# Recognising the Edge of a Small β-Domain: A Nanobody Against 2-Oxoglutarate Dehydrogenase E2

The target is the E2 component (dihydrolipoamide succinyltransferase) of 2-oxoglutarate dehydrogenase from Actinomycetes, or possibly one domain of it. E2 transfers a succinyl group to coenzyme A. The binder is a nanobody, a single antibody domain that usually reads its target through three loops, CDR1 to CDR3. Every structure and every outcome below was computed; none was measured at the bench.

Target sequence: MFEVRMPQLGETVSTGTVNVWLKSVGEAVRADEPLLEIGTDKVDTEIEAQADGTLLEIRVGEGEEVPVGTVLAVIG

Starting nanobody: QVQLVESGGGLVQAGGSLRLSCAASGFTREILAMHWYRQAPGKEREWVAAIITANGETHYADSVKGRFTISRDNAKNTVYLQMNSLKPEDTAVYYCNVAARKRPHGSDSYWGQGTQVTVSS

This is the structural model for those sequences.
Amino acid sequence: MFEVRMPQLGETVSTGTVNVWLKSVGEAVRADEPLLEIGTDKVDTEIEAQADGTLLEIRVGEGEEVPVGTVLAVIG
Amino acid sequence: QVQLVESGGGLVQAGGSLRLSCAASGFTREILAMHWYRQAPGKEREWVAAIITANGETHYADSVKGRFTISRDNAKNTVYLQMNSLKPEDTAVYYCNVAARKRPHGSDSYWGQGTQVTVSS
């Protein structure tokens, strides 16, 4: 199983917001495929999947702001 | 109006079996996946098993593989967890979780109130 975590987008950035999910639970996911968009007060960034599998769970919904390192989703 | 009602928990001796049920009602959107989680006293909630409703694909945490089986009643939005060869470390409150479709992508998550499973040695 692969945990998708909120990345650190900059040295002083400690949180990020999930702007939009690009996949639904139950969909097949391939490495390097767009998975979600996250944002900070400085930048929005598209996050690609880092593993192949099935998107099993979304833990952080659209519009939620969470600390760096928070598990956003699980690919299995 | 959405409801998740777990049942089937109880006290059981090590080596025994229990079957948990979770009845989902009030959903107007497609259910994408159903999960079981558990939380032991003083520990973080941990994922146990998942079933993907579209294709029946199942996934398990390593700690329960070969002992637990998740299944779903196709005619009802009810998910089951058959727990065999129970160990004291399986003692926890077991939670049902449903992922419902959110357009255009993503999902909304819903939780039950949990059912206690206690495994005595």
């Amino acid at each position: 199983m692969f945990e998708v975590r909120m990345p650190q987008l900059g040295e002083t950035v400690s949180t990020g917001t999930v702007n939009v999910w690009l996949k639904s639970v139950g969909e097949a996911v391939r490495a390097d495929e767009p998975l979600l968009e996250i944002g900070t007060d400085k930048v929005d960034t598209e996050i690609e999947a880092q593993a192949d599998g099935t998107l099993l769970e979304i833990r952080v919904g659209e519009g939620e702001e969470v600390p760096v390192g928070t598990v956003l989703a699980v690919i299995g | 109006q959405v409801q998740l009602v777990e049942s089937g928990g109880g006290l059981v001796q090590a080596g025994g079996s229990l079957r948990l049920s979770c009845a989902a009602s009030g959903f107007t959107r497609e259910i994408l996946a159903m999960h079981w989680y558990r939380q032991a006293p003083g520990k973080e909630r941990e994922w146990v098993a998942a079933i993907i409703t579209a294709n029946g694909e199942t996934h398990y945490a390593d700690s329960v593989k070969g002992r637990f089986t998740i299944s779903r009643d196709n005619a009802k939005n009810t998910v089951y967890l058959q727990m065999n060869s129970l160990k004291p470390e399986d003692t926890a409150v077991y939670y049902c979780n449903v992922a419902a479709r959110k357009r255009p992508h993503g999902s909304d998550s819903y939780w039950g109130q949990g059912t206690q499973v206690t495994v005595s040695s």

Residues are counted sequentially along each chain, not by an antibody numbering scheme.

## The site and the starting interface

The site on the target joins a greasy patch (Val25, Leu56, Ile58, with Met1 nearby) to a loop running from Trp21 to Ser24. Around these lie the acidic Glu57 and Glu62 and the basic Arg59.

In the starting model, the binder's Leu32 in CDR1 and Ala99 and Ser107 in CDR3 touched the target's Val25. His35 hydrogen-bonded to the backbone of Leu56, and framework Tyr37 to Glu57. Framework Trp47 rested against Met1. In CDR2, Ile52 lay against Gly26 and Thr54, the binder's Glu57 hydrogen-bonded to Thr54, and His59 covered Leu56. At the CDR3 tip, His105 sat on Trp21, Leu22 and Lys23 and bonded to Leu22's backbone, while the backbone of Gly106 bonded to Lys23 and Ser24.

## L32R, A99W and S107F

These edits changed all three binder residues that touched the target's Val25: Leu32 in CDR1, and Ala99 and Ser107 in CDR3. Binding after L32R, A99W and S107F is predicted to be far weaker, so the starting design remained the best so far. The model gave no placement reliable enough to read new contacts. A plausible reason is crowding, since all three new side chains are larger than the ones they replaced, and arginine also brings charge to a greasy spot.

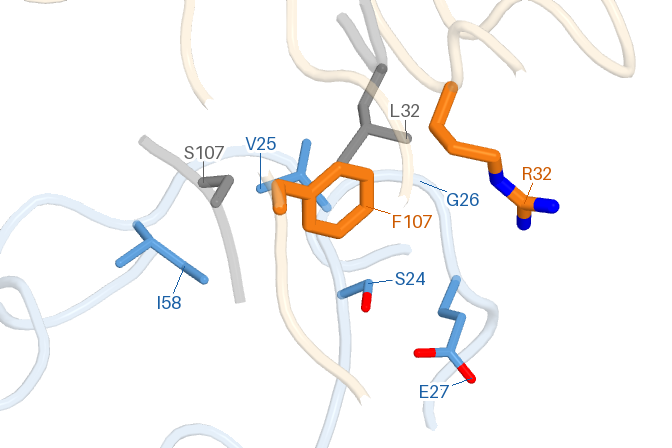
Close-up of S107F and L32R, with old side chains gray, new ones orange and the target's residues, including Ser24, Val25 and Ile58, blue. Only one of the repeated predictions is pictured each time, with dashes for its possible hydrogen bonds; only those that persist from model to model count as bonds in the text.

## L32Y and K102R

Again from the starting design, L32Y replaced the CDR1 leucine that touched Val25. K102R changed a CDR3 lysine that lay near the target's Glu62 without firm contact. Assuming the binder acquires L32Y and K102R, the complex with the target is expected to be far less stable. The starting design was kept. No trustworthy contacts could be assigned. K102R preserves the positive charge, so the larger, more polar tyrosine may be the greater disturbance, but the pair was not separated.

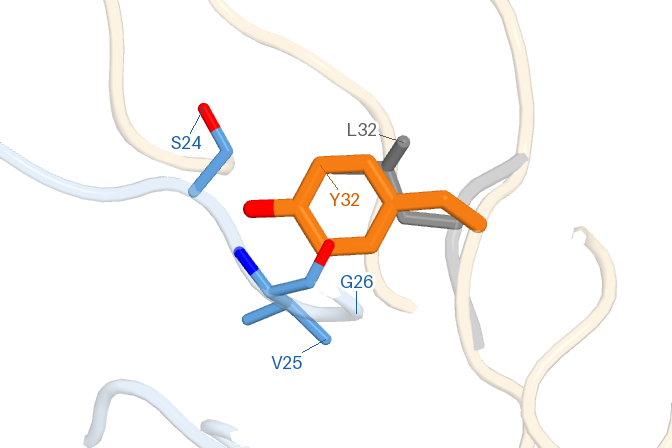
Close-up of L32Y, the variant laid onto the earlier design's pose, with the target's Ser24, Val25 and Gly26.

## A99Q, H105N and G106D

Three CDR3 edits were made to the starting design. Ala99 touched Val25; His105 covered Trp21, Leu22 and Lys23 and bonded to Leu22's backbone; Gly106 made backbone hydrogen bonds to Lys23 and Ser24. The A99Q, H105N and G106D variant probably binds far more strongly, by this prediction, and it became the best design so far.

Gln99 now touched the target's Val25 and Glu57, and its side chain bonded to the backbone of Ile58. Asn105 kept its neighbours, added Ser24 and bonded to Trp21's backbone. Asp106 reached Gly61 and Glu62 and bonded to Glu62's backbone, although its charge sat close to Glu62's like charge. Elsewhere, the binder's Arg103 formed a salt bridge with Glu62, Tyr37 bonded to Arg59, and Ser107 lost its contact with Val25. The likely gain is in polar side chains that meet exposed backbone, but the three edits cannot be ranked.

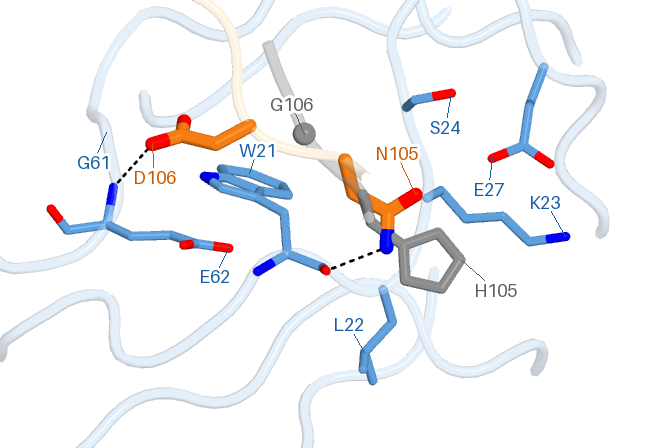
Close-up of H105N and G106D, with the target's Trp21 to Ser24, Glu27, Gly61 and Glu62.

## E57Y and R101L

Working from the new best design, E57Y changed the CDR2 glutamate that hydrogen-bonded to the target's Thr54. R101L changed a CDR3 arginine lying near Ser24 without a firm contact. With E57Y and R101L in place, predicted binding falls sharply, and the best design so far was unchanged. The new contacts could not be resolved. Tyrosine is bulkier than glutamate and lacks its charge, so it may not keep the bond to Thr54; the loss of arginine's charge could also matter.

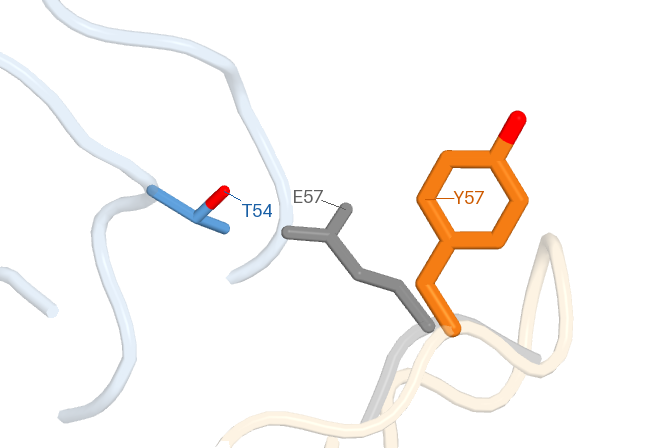
Close-up of E57Y beside the target's Thr54.

## Q99M and S107V

Q99M replaced the CDR3 glutamine that touched the target's Val25 and Glu57 and bonded to Ile58's backbone. S107V altered a nearby serine, which was close to Val25 and Ile58 but not firmly engaged. The Q99M and S107V variant was built from the running best. Toward the target, it is predicted to be much the weaker binder, and it was set aside.

Met99 met Gly53 instead, and Val107 found no lasting partner. Hydrogen bonds from the binder's Tyr37 to Arg59 and from its Glu57 to Thr54 disappeared, as did Arg103's salt bridge with Glu62. Methionine cannot replace glutamine's hydrogen bond to the backbone, which may explain part of the loss.

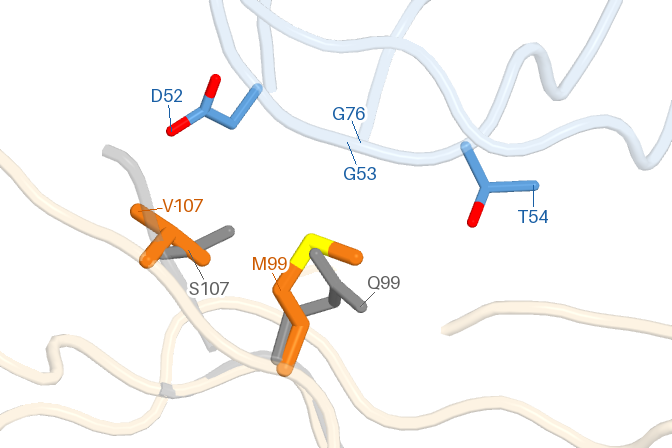
Close-up of Q99M and S107V, the old binder laid onto the new pose, with the target's Asp52, Gly53, Thr54 and Gly76.

## I52T, N97K and N105I

In the best design so far, Ile52 in CDR2 lay against Gly26 and Thr54, Asn97 in CDR3 was near the target's Glu57, and Asn105 sat on Trp21 to Ser24 while bonding to Trp21's backbone. Binding after I52T, N97K and N105I is predicted to be far weaker, so none of the three was carried forward.

Thr52 kept only Gly26. Lys97 formed a salt bridge with Glu57 but came close to Arg59, which has the same charge. Ile105 stayed on the same four residues, and its backbone bonded to Ser24. The binder's His35 and Arg101 also gained contacts, to Glu57 and Ser24. One likely cost is that isoleucine's side chain cannot form the hydrogen bond that asparagine made.

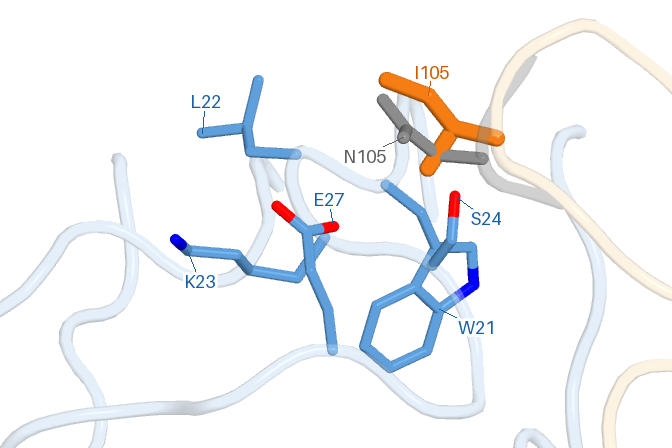
Close-up of N105I, with the target's Trp21, Leu22, Lys23, Ser24 and Glu27.

## H59S and R101N

H59S changed the CDR2 histidine that covered the target's Leu56, and R101N changed the CDR3 arginine near Ser24. Assuming the binder acquires H59S and R101N, the complex with the target is modelled as far less stable. The best design so far stood. The predicted pose was too uncertain to describe. Serine is small and has no ring to cover Leu56, a possible reason, though the lost arginine charge is not excluded.

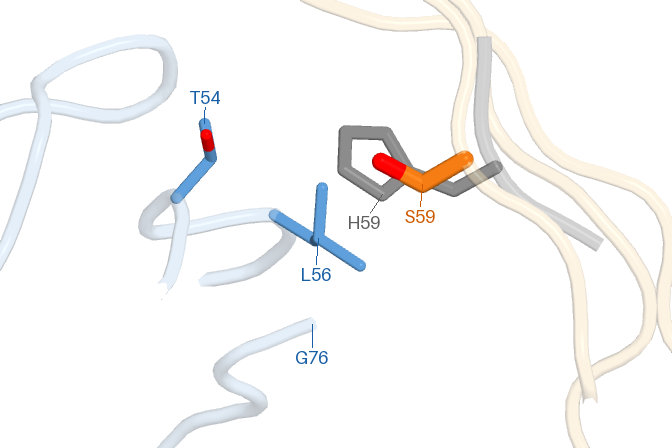
Close-up of H59S, with the target's Thr54, Leu56 and Gly76.

## N97H and Q99T

Both edits fell in CDR3 of the best design so far. Asn97 lay near the target's Glu57 without firm contact; Gln99 touched Val25 and Glu57 and bonded to Ile58's backbone. The N97H and Q99T variant probably binds less strongly, according to the model, and was not kept.

His97 gained contact with Glu57, including a hydrogen bond, but Thr99 retained only Val25. Threonine is shorter than glutamine and may not reach Ile58's backbone. If so, the new bond at position 97 did not make up for it.

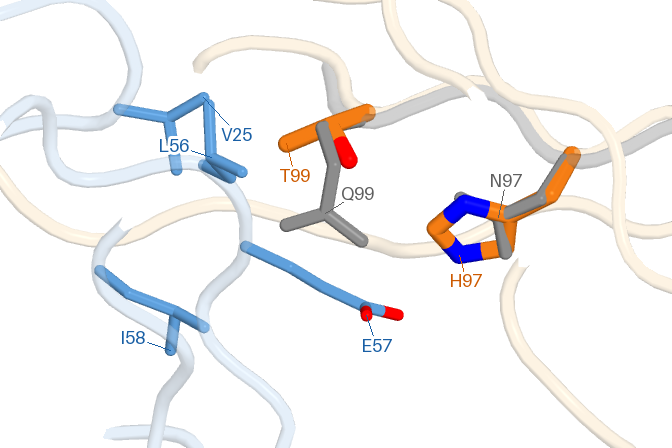
Close-up of Q99T and N97H, with the target's Val25, Leu56, Glu57 and Ile58.

## H59N and R101Y

H59N placed another side chain at the CDR2 position covering the target's Leu56, while R101Y again altered the arginine near Ser24. With H59N and R101Y in place, binding is predicted to fall steeply, leaving the best design so far as it was. No dependable contacts emerged. Asparagine is polar and lacks histidine's ring, so it is probably a poorer cover for a leucine, but position 101 changed as well.

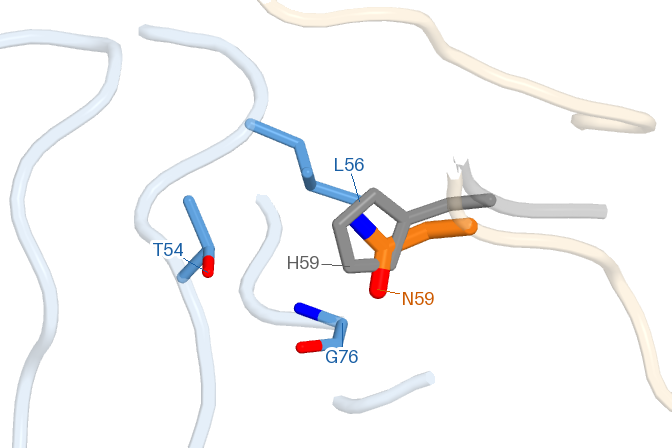
Close-up of H59N, with the target's Thr54, Leu56 and Gly76.

## L32P, E57G and S107Y

From the same best design, L32P replaced the CDR1 leucine on Val25, E57G removed the CDR2 side chain bonded to the target's Thr54, and S107Y enlarged the CDR3 serine near Val25 and Ile58. The L32P, E57G and S107Y variant was built from the running best. Toward the target, it is predicted to be the weaker binder, and it was dropped.

The binder adopted a different pose. Pro32 met Glu62 and Gly63, Gly57 had no firm contact, and Tyr107 spread over Ile58 to Gly61 and Glu64, with a hydrogen bond to Glu64. Glycine has no side chain with which to bond Thr54, which may have helped loosen the original arrangement.

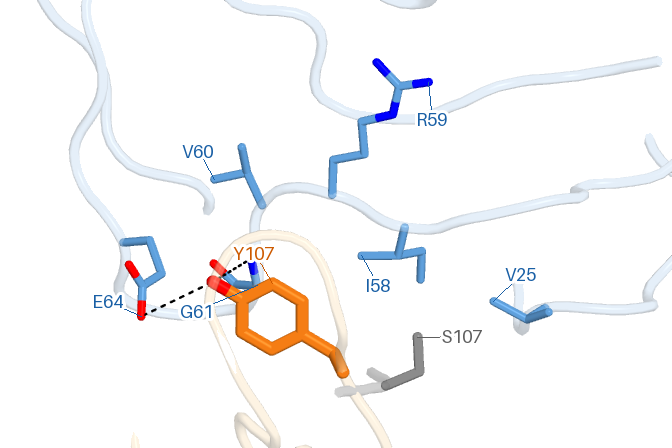
Close-up of S107Y, with the target's Val25, Ile58, Arg59, Val60, Gly61 and Glu64.

## L32I, A33V and E57P

L32I reshaped the CDR1 side chain on Val25. A33V enlarged its neighbour, which sat near Val25 and Leu56, and E57P replaced the CDR2 glutamate bonded to the target's Thr54. Binding after L32I, A33V and E57P is predicted to be far weaker, so the best design so far was retained. The contacts could not be determined. Proline lacks glutamate's hydrogen-bonding side chain, a likely cost; the effects of the two greasy replacements remain unknown.

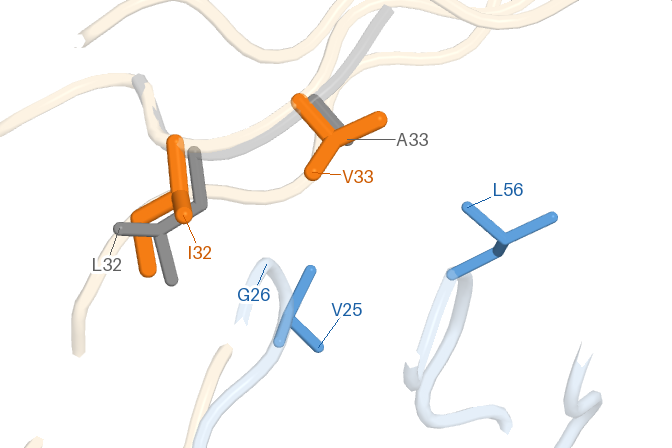
Close-up of A33V and L32I, with the target's Val25, Gly26 and Leu56.

## I52A, P104R and D106E

I52A trimmed the CDR2 isoleucine against Gly26 and Thr54. P104R changed a CDR3 proline near Ser24. D106E lengthened the aspartate that touched Gly61 and Glu62 and bonded to Glu62's backbone. Assuming the binder acquires I52A, P104R and D106E, the complex with the target is expected to be far less stable, and the edits were discarded.

Ala52 scarcely met Gly26. Arg104 formed a salt bridge with Glu62, and Asn105 gained a hydrogen bond to Ser24. Glu106 kept its bond to Glu62's backbone but lost Gly61, and the two like charges remained close. Alanine's smaller greasy surface is one plausible cause; the added salt bridge evidently did not compensate.

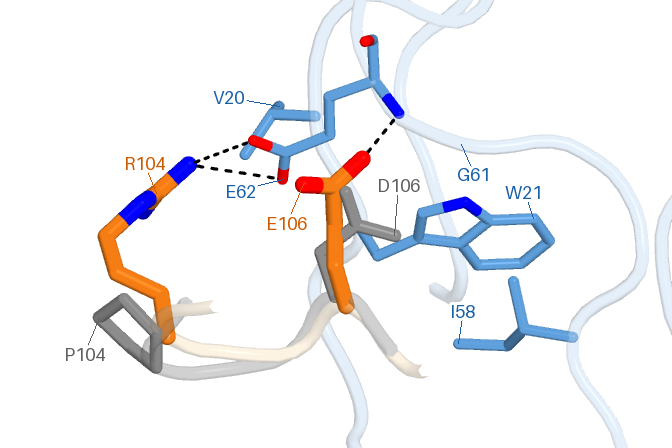
Close-up of D106E and P104R, with the target's Val20, Trp21, Ile58, Gly61 and Glu62.

## L32D, A33V and S107R

L32D and A33V altered the CDR1 pair beside Val25 and Leu56, and S107R altered the CDR3 serine near Val25 and Ile58. The L32D, A33V and S107R variant probably binds far less strongly, on this prediction, and the best design so far did not change. Its contacts were left undefined. Putting charged groups beside the target's greasy patch is a likely penalty.

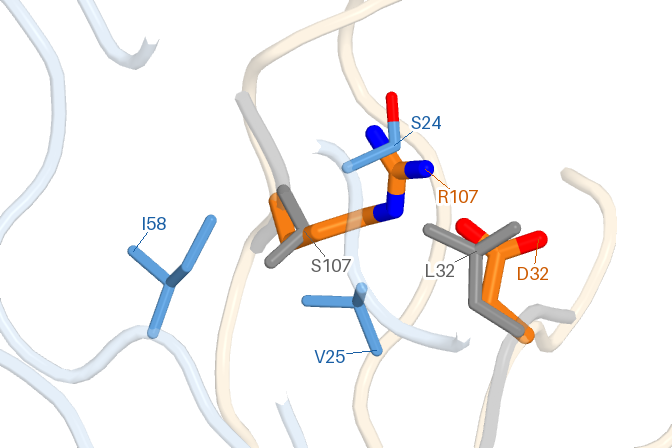
Close-up of S107R and L32D, with the target's Ser24, Val25 and Ile58.

## N97R, Q99K and N105H

Three CDR3 residues of the best design so far changed: Asn97 near the target's Glu57, Gln99 on Val25 and Glu57 with its bond to Ile58's backbone, and Asn105 on the Trp21 to Ser24 loop. With N97R, Q99K and N105H in place, predicted binding drops by a large margin, and the design was rejected. No clear contacts could be read. Two added positive charges may be poorly tolerated near the target's Arg59, despite Glu57 close by.

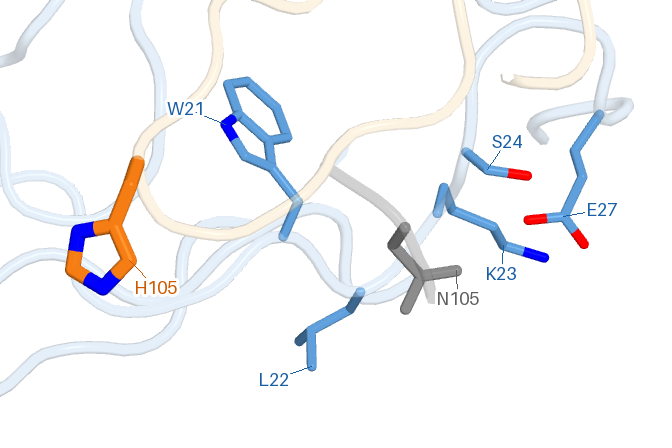
Close-up of N105H, the variant laid onto the earlier design's pose, with the target's Trp21, Leu22, Lys23, Ser24 and Glu27.

## R103G and N105H

R103G removed the CDR3 arginine that formed a salt bridge with the target's Glu62. N105H replaced the asparagine on Trp21 to Ser24, restoring the starting residue there. The R103G and N105H variant was built from the running best. Toward the target, it is predicted to be the stronger binder, and it became the best design so far.

Gly103 had no firm contact. His105 covered Trp21, Leu22 and Lys23 and hydrogen-bonded to Ser24, while the backbone of Pro104 gained a bond to Ser24. Histidine's aromatic ring may suit Trp21, but the contribution of each edit is unresolved.

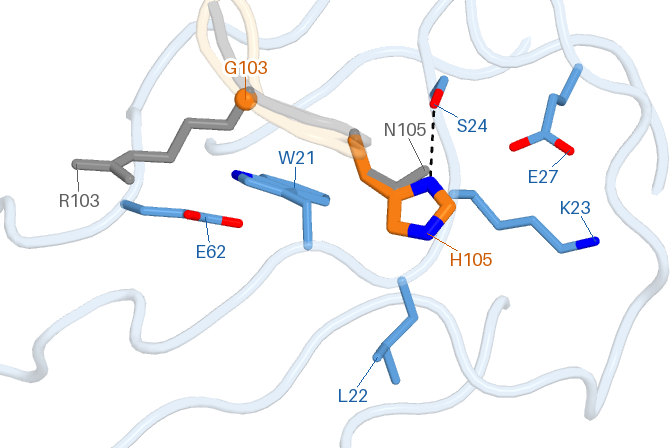
Close-up of N105H and R103G, with the target's Trp21, Leu22, Lys23, Ser24, Glu27 and Glu62.

## H105R and S109G

From this newest best design, H105R changed the histidine on Trp21, Leu22 and Lys23 that bonded to Ser24. S109G changed a CDR3 serine near the target's Glu57 and Ile58. Binding after H105R and S109G is predicted to be about the same, so the edits were not carried forward.

Arg105 covered all four loop residues and bonded to Leu22's backbone, while Pro104's backbone bond to Ser24 was lost and Gly109 had no firm contact. Arginine is also long and polar enough to serve this loop, so gains and losses may roughly cancel.

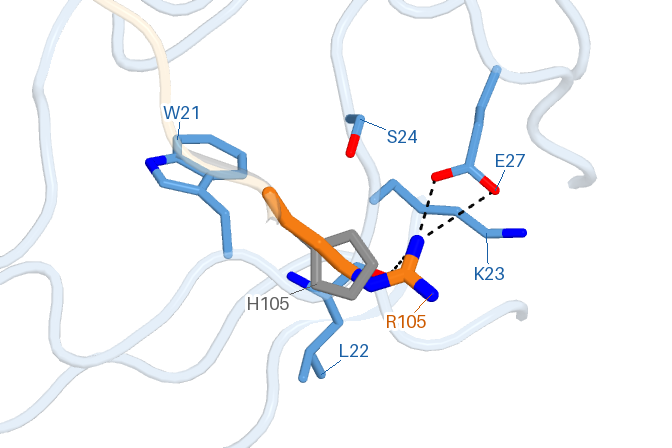
Close-up of H105R, with the target's Trp21, Leu22, Lys23, Ser24 and Glu27.

## The best design overall

The best design overall was the one that gained R103G and N105H. Compared with the start, it carries A99Q, R103G and G106D, with His105 back in place. It is predicted to bind far better than the start, through an interface modelled with moderate confidence.

Final nanobody: QVQLVESGGGLVQAGGSLRLSCAASGFTREILAMHWYRQAPGKEREWVAAIITANGETHYADSVKGRFTISRDNAKNTVYLQMNSLKPEDTAVYYCNVQARKGPHDSDSYWGQGTQVTVSS

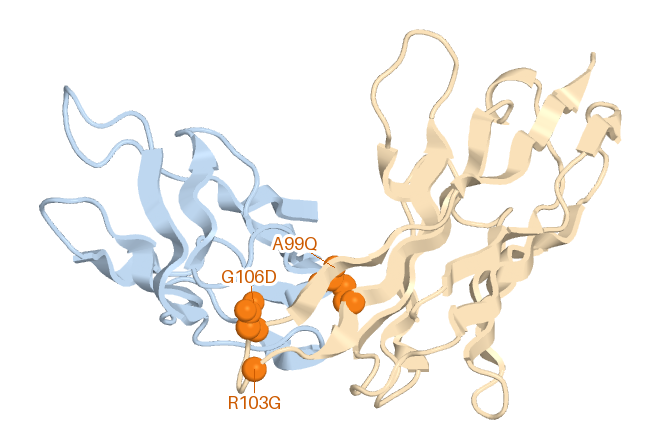
The whole final complex, with the target pale blue, the binder pale orange and the side chains that differ from the start shown as orange spheres.

## What this target wants from a binder

Every design changed at least two residues, so these lessons describe what the predictions favor, not proven effects of single positions.

The greasy patch favors a snug, uncharged cover. No replacement for Leu32 against Val25 improved the prediction: arginine, tyrosine, proline, isoleucine and aspartate all appeared in designs that fared worse. Ile52 against Gly26 and Thr54 fared better than threonine or alanine, and His59 over Leu56 better than serine or asparagine, always with other edits present.

Next to that patch, the predictions favor side chains that hydrogen-bond. The binder's Glu57 pairs with Thr54, and tyrosine, glycine and proline there all came with predicted losses. Gln99 reaches Ile58's backbone while touching Val25 and Glu57; methionine, threonine and lysine in its place all came with a predicted drop in binding, as did tryptophan in place of the original alanine.

The Trp21 to Ser24 loop wants a side chain at position 105 that can both cover it and hydrogen-bond. Histidine, asparagine and arginine all appeared in designs that were predicted to do well, while isoleucine appeared only in one that was not. At position 106, aspartate can bond to Glu62's backbone despite the nearby like charge; the longer glutamate came with a predicted loss.

Some things are best avoided. In the models, new salt bridges did not rescue designs that gave up other contacts, and the one from Arg103 to Glu62 seemed dispensable when lost alongside N105H. Larger side chains at position 107 and positive charge at position 97 appeared only in designs that fared worse. Arg101 deserves caution too: all three of its replacements came with large predicted losses, yet its few contacts do not explain why.